How does an antibody grip a surface crowded with both positive and negative charges? This site, on a bacterial four helix bundle protein, is lined with arginine, lysine and glutamate. Such side chains are comfortable in water, so a binder that covers them must compensate for the water it displaces.

Target sequence: MNQLEMKRRTKEFAKEIIRLCRKLPNSREGRLIGDQIFRSGTSVAANYRSACRGRSKAEFISKLSIVEEEADETLFWLEVITEMKVLKCEKLDELMRENDEILAIVVASIKTAKRSKDPGPEDPALNSPQRGGVYLRLPME

Starting antibody Fv: VH: QVQLVQSGAEVKKPGASVKVSCKAFGYTLINYNIHWVRQAPGQGLEWVGWIRFNNGDTRYAQKFQGRVTMTRDTSISTAYMELSRLRSDDTAVYYCARYGSFSPASSSQYWGQGTMVTVSS VL: DIQMTQSPSSVSASVGDRVTIACQASQSIEDDLNWYQQRPGKAPQLLIYKASRLASGVPSRFSGSGSGTDFTLTINSLQPEDFATYYCQQTDDYPYTFGGGTKLEIK

Co-folded model of the target and the binder:
Amino acid sequence: MNQLEMKRRTKEFAKEIIRLCRKLPNSREGRLIGDQIFRSGTSVAANYRSACRGRSKAEFISKLSIVEEEADETLFWLEVITEMKVLKCEKLDELMRENDEILAIVVASIKTAKRSKDPGPEDPALNSPQRGGVYLRLPME
Amino acid sequence: QVQLVQSGAEVKKPGASVKVSCKAFGYTLINYNIHWVRQAPGQGLEWVGWIRFNNGDTRYAQKFQGRVTMTRDTSISTAYMELSRLRSDDTAVYYCARYGSFSPASSSQYWGQGTMVTVSS
Amino acid sequence: DIQMTQSPSSVSASVGDRVTIACQASQSIEDDLNWYQQRPGKAPQLLIYKASRLASGVPSRFSGSGSGTDFTLTINSLQPEDFATYYCQQTDDYPYTFGGGTKLEIK
């Protein structure tokens, strides 16, 4: 999975979270859960994009750790919506599967970044393909 | 290879019930919704409803509400659609499908071969 | 229910032609639209999802466009295997209604 494809994938996930929120009931739980999942679900994409522009290994890992937290919180809210039957929407299972995959990819990316002793290009320079030192490669938009 | 294999053709009289099965091979259905779609001879496609395989939640088109029941048996990866109080205009091929709508995994829908249900006196 | 109106109901074309098929929803469905190909005696097969995204294994001569209420399936450079019936389906709100179909016949 390359960073460009992951940016696209997380953005589509965020859009589908927004569409789910539009279908939530205008009830106390619908509004309150909607506010939470809207924030966490859209933050997955925003923070992944921010992580890809990180200038150091430490910054990349830090930003991806935020993505991991937001993805896990989003999955929690999807489970609550499903289990409490806040909304009967056939797309909930598809959203939860995609959320799990995004989470797995982010966790793997963090592990790879933490284990890397070969930063590629010289610090602080990173490019596609590489920039110095132990620092991570940054994709261009 | 994912396959959805449906039960064989059925001939029924008006007023009877029919139960069509849809068994998955090659993949589990546990985290998927199974949709049922029918097609009368020479006609277009008509959505009947879906069942969430994990917990049995269902949604039916209003037209079928009260006459259709969708169930599943997770131990044998099989979904069922039962239609009661059959009428001649229920004559159709009934399809099951494992559906998705937005993710890369969802771009790979799988459809059963169809089950012809004929309702005649 | 959201009504899906397809046009034309049938079209005759030759191999190599470009064909467009229209689908109109009675209310906005955003981009929650699928396109299907159905050969005689076979189950439908997904071509396009989310109005414009190509399903796995579908040739690039198929494309979809539109959002809101007006959608188009385009087939560039028709091949012999493309002669079939095409359906749109909205997945925005229940029931997930289909268009009436467009039969594409060889000229």

All structures and binding outcomes here are computed predictions, not measurements. Binder residues are marked VH or VL, and numbering runs sequentially along each chain.

## Round 1: VH Asp57

Q: What happens on changing VH Asp57 to Gly in CDR-H2?

A: Predicted affinity falls sharply, and the starting design remains the current lead. The aspartate forms a salt bridge with target Lys85 and rests against Lys88. Glycine has no side chain for either job, a likely cause, although the variant cannot be placed reliably.

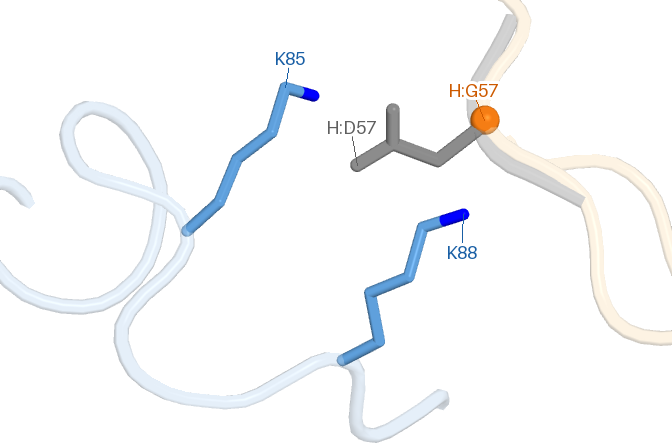
VH Asp57 to Gly overlaid on the earlier pose, with the old residue gray, the new one orange, and target Lys85 and Lys88 blue. Throughout, dashed lines are the polar contacts of just the one model drawn; the text follows the consensus of the predictions, so the two can differ.

## Round 2: VH Phe102

Q: How does VH Phe102 to Tyr, in CDR-H3, fare?

A: It underperforms badly in silico and is dropped. The phenylalanine lies against target Leu95, Glu16, Glu94 and Glu98. There may be no room for an added hydroxyl, but the modelled complex is too uncertain to confirm this.

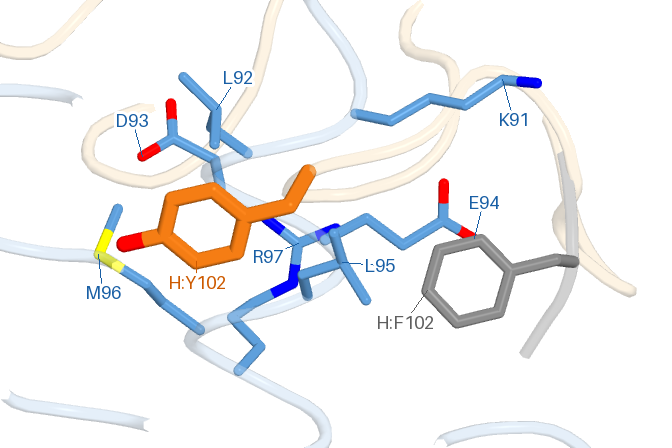
VH Phe102 to Tyr overlaid on the earlier pose, near target Glu94 and Leu95.

## Round 3: VH Ser101

Q: What about its neighbour, with VH Ser101 to Gly?

A: Predicted affinity rises sharply, and this becomes the current lead. Serine hydrogen-bonds to target Glu94 through both side chain and backbone, whereas glycine only grazes Glu94 and Arg97. Elsewhere, however, VH Phe102 gains contact with target Phe13, VH Arg59 bonds to the backbone of target Lys88, and VL Lys50 no longer sits near the like-charged target Lys91. Glycine's flexibility may let the whole interface settle more comfortably.

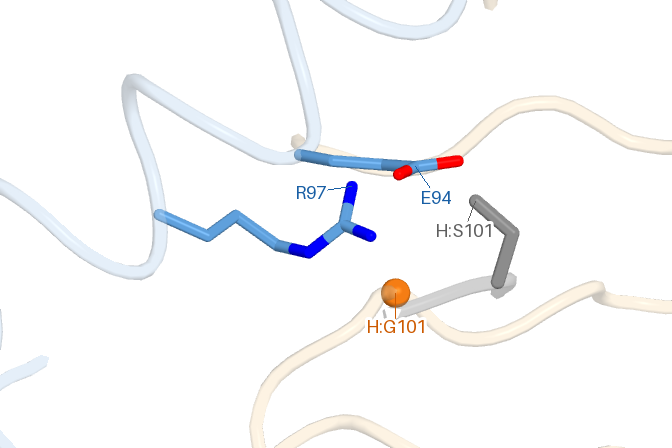
VH Ser101 to Gly near target Glu94 and Arg97, with the old binder overlaid on the new pose.

## Round 4: VL Lys50

Q: With VH Gly101 in place, what does VL Lys50 to Asn do in CDR-L2?

A: It is predicted to weaken binding greatly, so lysine stays. That lysine pairs with target Glu16 while lying close to the positive Arg19. No dependable structure emerges for the variant, but the result suggests that the salt bridge is worth more than the repulsion costs.

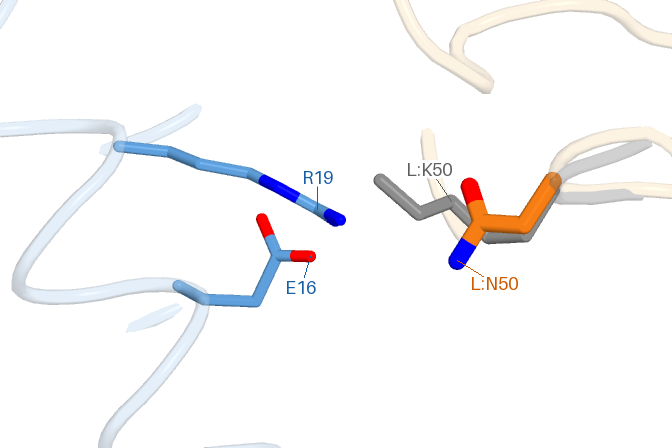
VL Lys50 to Asn overlaid on the earlier pose, beside target Glu16 and Arg19.

## Round 5: VH Trp50

Q: How does the design respond to VH Trp50 to His in CDR-H2?

A: Predicted affinity is lower, and the current lead stands. Tryptophan's broad ring covers target Lys88 and Glu90, while the smaller histidine merely brushes Glu90. The backbone hydrogen bond from VH Thr58 to target Lys88 also disappears, so the large ring probably supports neighbouring contacts too.

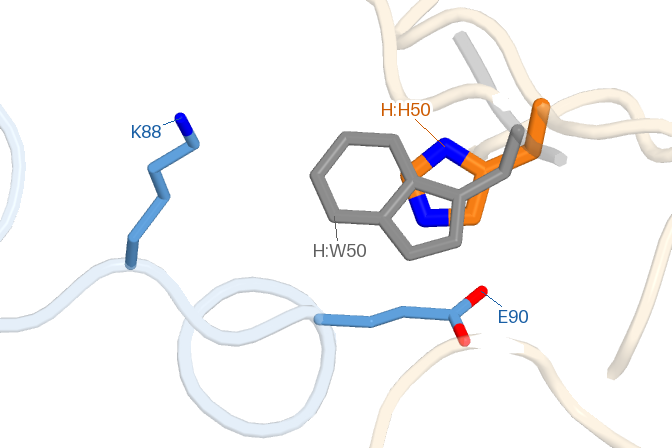
VH Trp50 to His, with target Lys88 and Glu90.

## Round 6: VH Pro104

Q: What follows from VH Pro104 to Val in CDR-H3?

A: Predicted affinity falls steeply, and proline is kept. Contacts do not explain this: the proline has no consistent target partner, and the variant's placement is uncertain. Its ring may hold the loop in a useful shape.

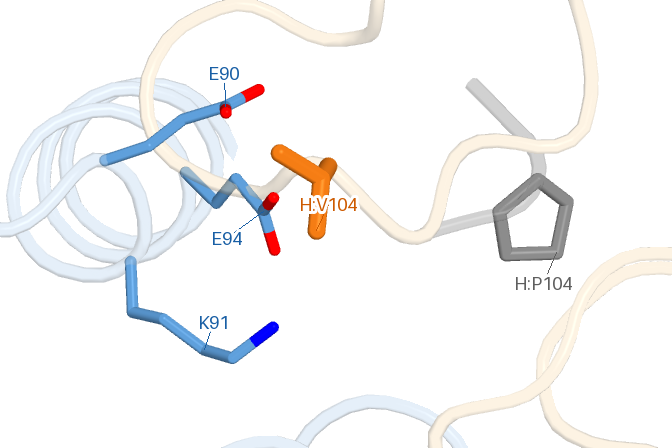
VH Pro104 to Val overlaid on the earlier pose, with target Glu90, Lys91 and Glu94.

## Round 7: VH Ala105

Q: One step along the loop, what is the effect of VH Ala105 to Glu?

A: The replacement is predicted to strengthen binding and joins the current lead. Alanine scarcely reaches target Arg9 and Glu101. Glutamate forms salt bridges with target Arg8 and Arg9 and lies against the latter, while VH Pro104 now meets Arg8. A longer, acidic side chain appears well matched to this basic patch.

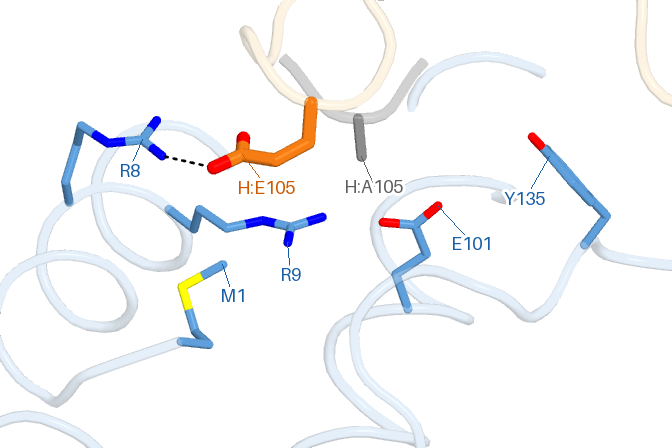
VH Ala105 to Glu, with target Arg8, Arg9 and Glu101.

## Round 8: VL Thr91

Q: Where does VL Thr91 to Asn, in CDR-L3, leave the design?

A: Its predicted affinity is much lower, so threonine remains. Both residues hydrogen-bond to target Lys91 through their backbone, so the direct contact offers no explanation. Indirect shifts may contribute: VL Arg53 approaches the like-charged target Arg19, VL Glu30 loses its packing against that arginine, and VH Glu105 loses its packing against target Arg9.

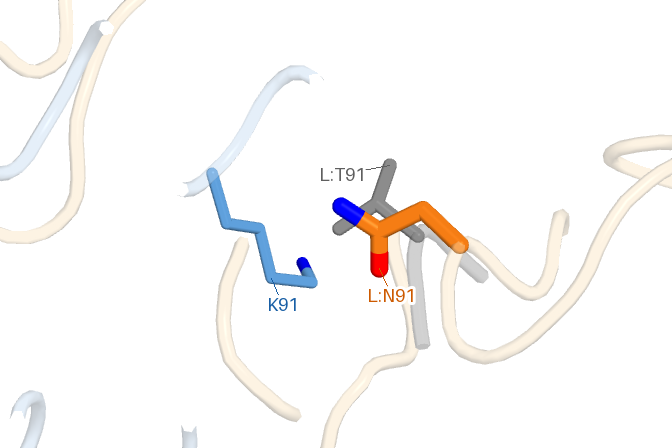
VL Thr91 to Asn, beside target Lys91.

## Round 9: VH Tyr32

Q: What comes of VH Tyr32 to Arg in CDR-H1?

A: It is predicted to diminish binding and is set aside. Either side chain lies against target Arg97, but arginine brings a second positive charge, which probably repels it. VH Asn31 also stops packing there.

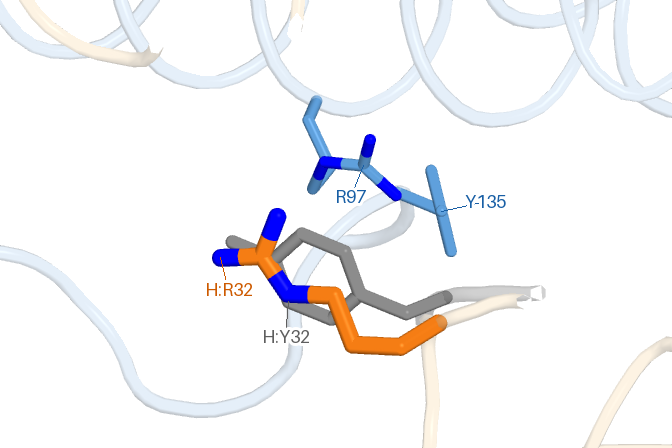
VH Tyr32 to Arg, with target Arg97 and Tyr135.

## Round 10: VH Asp57

Q: Back in CDR-H2, how does VH Asp57 to Glu compare?

A: It underperforms the current lead in silico, and aspartate stays. Glutamate still touches target Lys88 but loses the salt bridge to Lys85. VH Asn33 gains a hydrogen bond to target Asp93, while VL Tyr94 loses contact with target Cys89. Together with the glycine result, this suggests that the position needs both charge and a particular length.

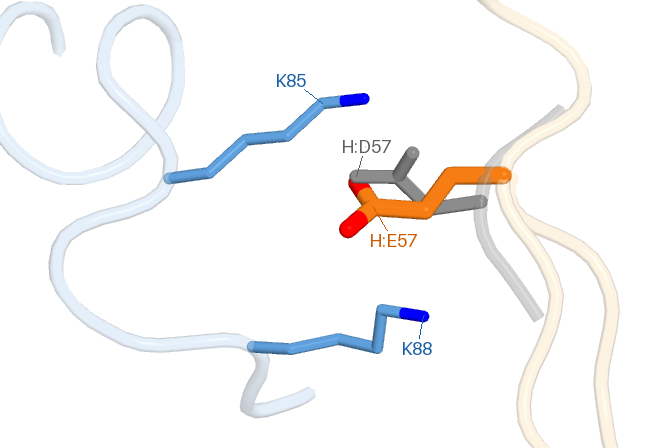
VH Asp57 to Glu, with target Lys85 and Lys88.

## Round 11: VL Asp92

Q: What does VL Asp92 to Gly do in CDR-L3?

A: Predicted affinity falls, leaving the current lead unchanged. The backbone hydrogen bond to target Lys23 survives, but the salt bridge to it goes, plausibly the main cost. Packing is also lost between VL Glu30 and target Arg19, and between VL Tyr94 and target Cys89.

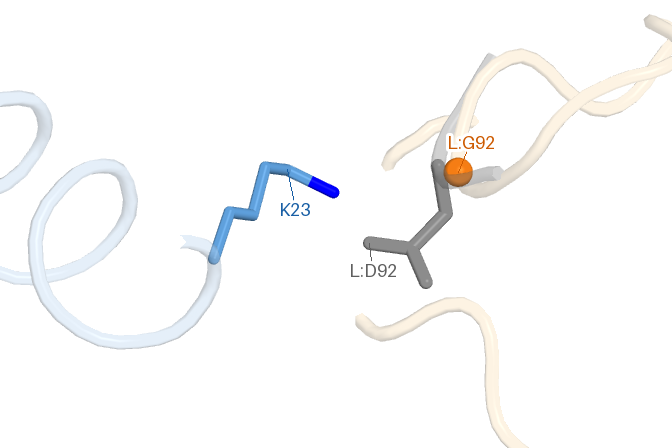
VL Asp92 to Gly, beside target Lys23.

## Round 12: VH Glu105

Q: How does VH Glu105 to Pro turn out in CDR-H3?

A: It is predicted to weaken binding severely, so glutamate is retained. Proline only skims target Arg9 and Glu101, forfeiting both salt bridges. Target Arg8 also loses its contact with VH Pro104 and now lies near the positive VL Arg53. Beyond removing the charge, proline may distort the loop.

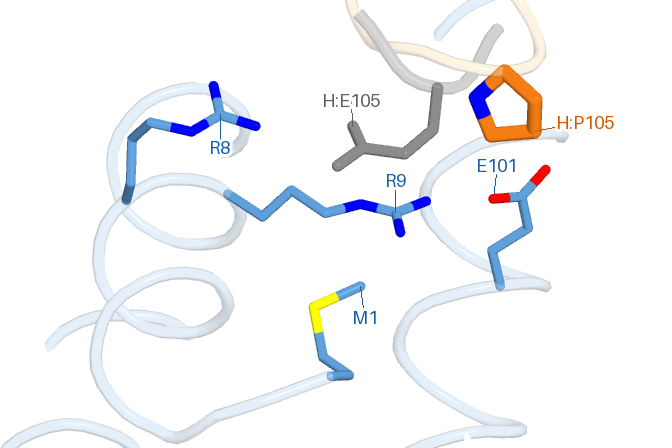
VH Glu105 to Pro, with target Met1, Arg8, Arg9 and Glu101.

## Round 13: VH Phe102

Q: And VH Phe102 to Met, in the same loop?

A: Predicted affinity is far lower, and phenylalanine stays. Methionine keeps contact with target Glu16, Glu94, Leu95 and Glu98 but misses Glu12 and Phe13. VH Asn31, Pro104 and Glu105 lose packing as well. Since tyrosine also fares poorly, this spot seems to favor phenylalanine's exact shape.

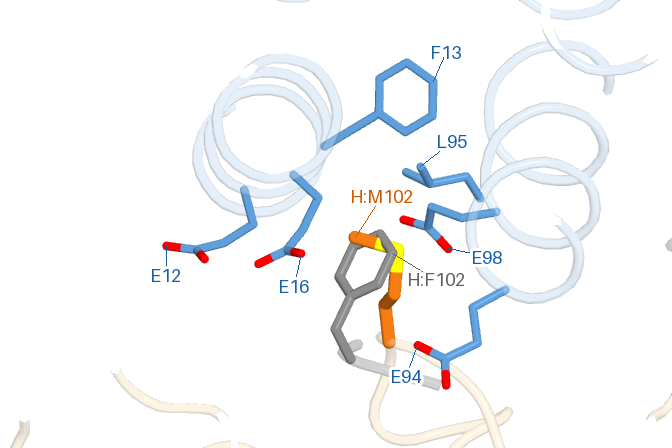
VH Phe102 to Met, among target Glu12, Phe13, Glu16, Glu94, Leu95 and Glu98.

## Round 14: VH Asn31

Q: What results from VH Asn31 to Lys in CDR-H1?

A: The replacement is predicted to boost binding and is carried forward. Lysine preserves asparagine's backbone hydrogen bond and packing with target Arg97, and adds a salt bridge to Asp100. That extra charge pair probably accounts for the gain.

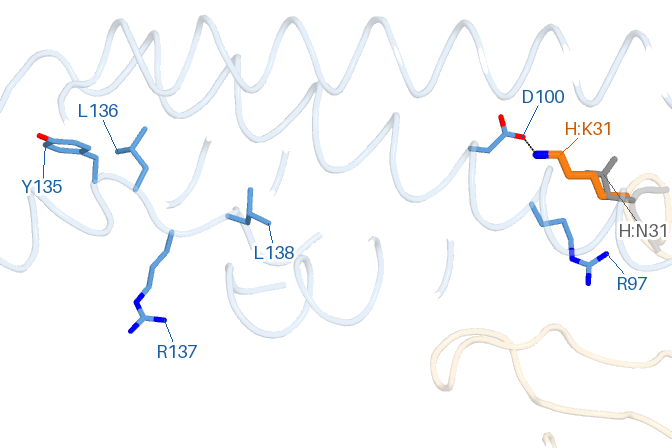
VH Asn31 to Lys, with target Arg97 and Asp100.

## What the predictions favor

The best design overall combines VH Ser101 to Gly, VH Ala105 to Glu and VH Asn31 to Lys, and it far outperforms the start in silico.

Final sequence: VH: QVQLVQSGAEVKKPGASVKVSCKAFGYTLIKYNIHWVRQAPGQGLEWVGWIRFNNGDTRYAQKFQGRVTMTRDTSISTAYMELSRLRSDDTAVYYCARYGGFSPESSSQYWGQGTMVTVSS VL: DIQMTQSPSSVSASVGDRVTIACQASQSIEDDLNWYQQRPGKAPQLLIYKASRLASGVPSRFSGSGSGTDFTLTINSLQPEDFATYYCQQTDDYPYTFGGGTKLEIK

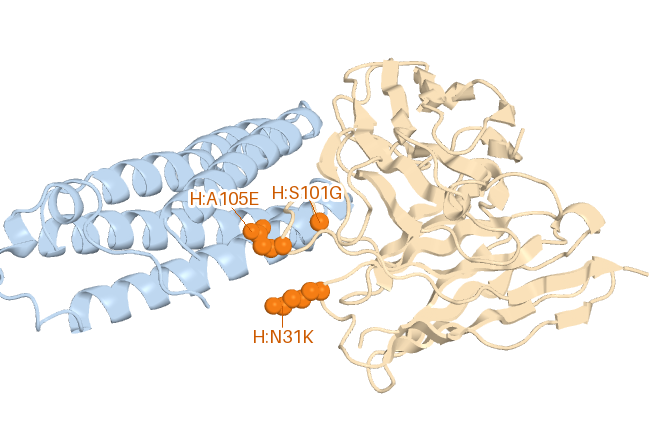
The final complex, with the target pale blue, the binder pale orange and side chains that differ from the start as orange spheres.

The predictions favor close-fitting aromatic rings supported by matched charges. VH Phe102 lies against target Phe13, Leu95 and the surrounding glutamates, while VH Trp50 covers target Lys88 to Glu90. Acids suit VH 57, VH 105 and VL 92, facing target Lys85, Arg8 and Lys23 respectively, with the shorter aspartate preferred at VH 57. Lysines suit VL 50 and VH 31, opposite target Glu16 and Asp100. VH Gly101, VH Pro104 and VL Thr91 are also preferred, perhaps for their effects on loop shape.

The same predictions argue against shrinking VH Trp50, altering the ring of VH Phe102, stripping out salt bridges, or swapping the neutral VH Tyr32 for a positive residue beside target Arg97.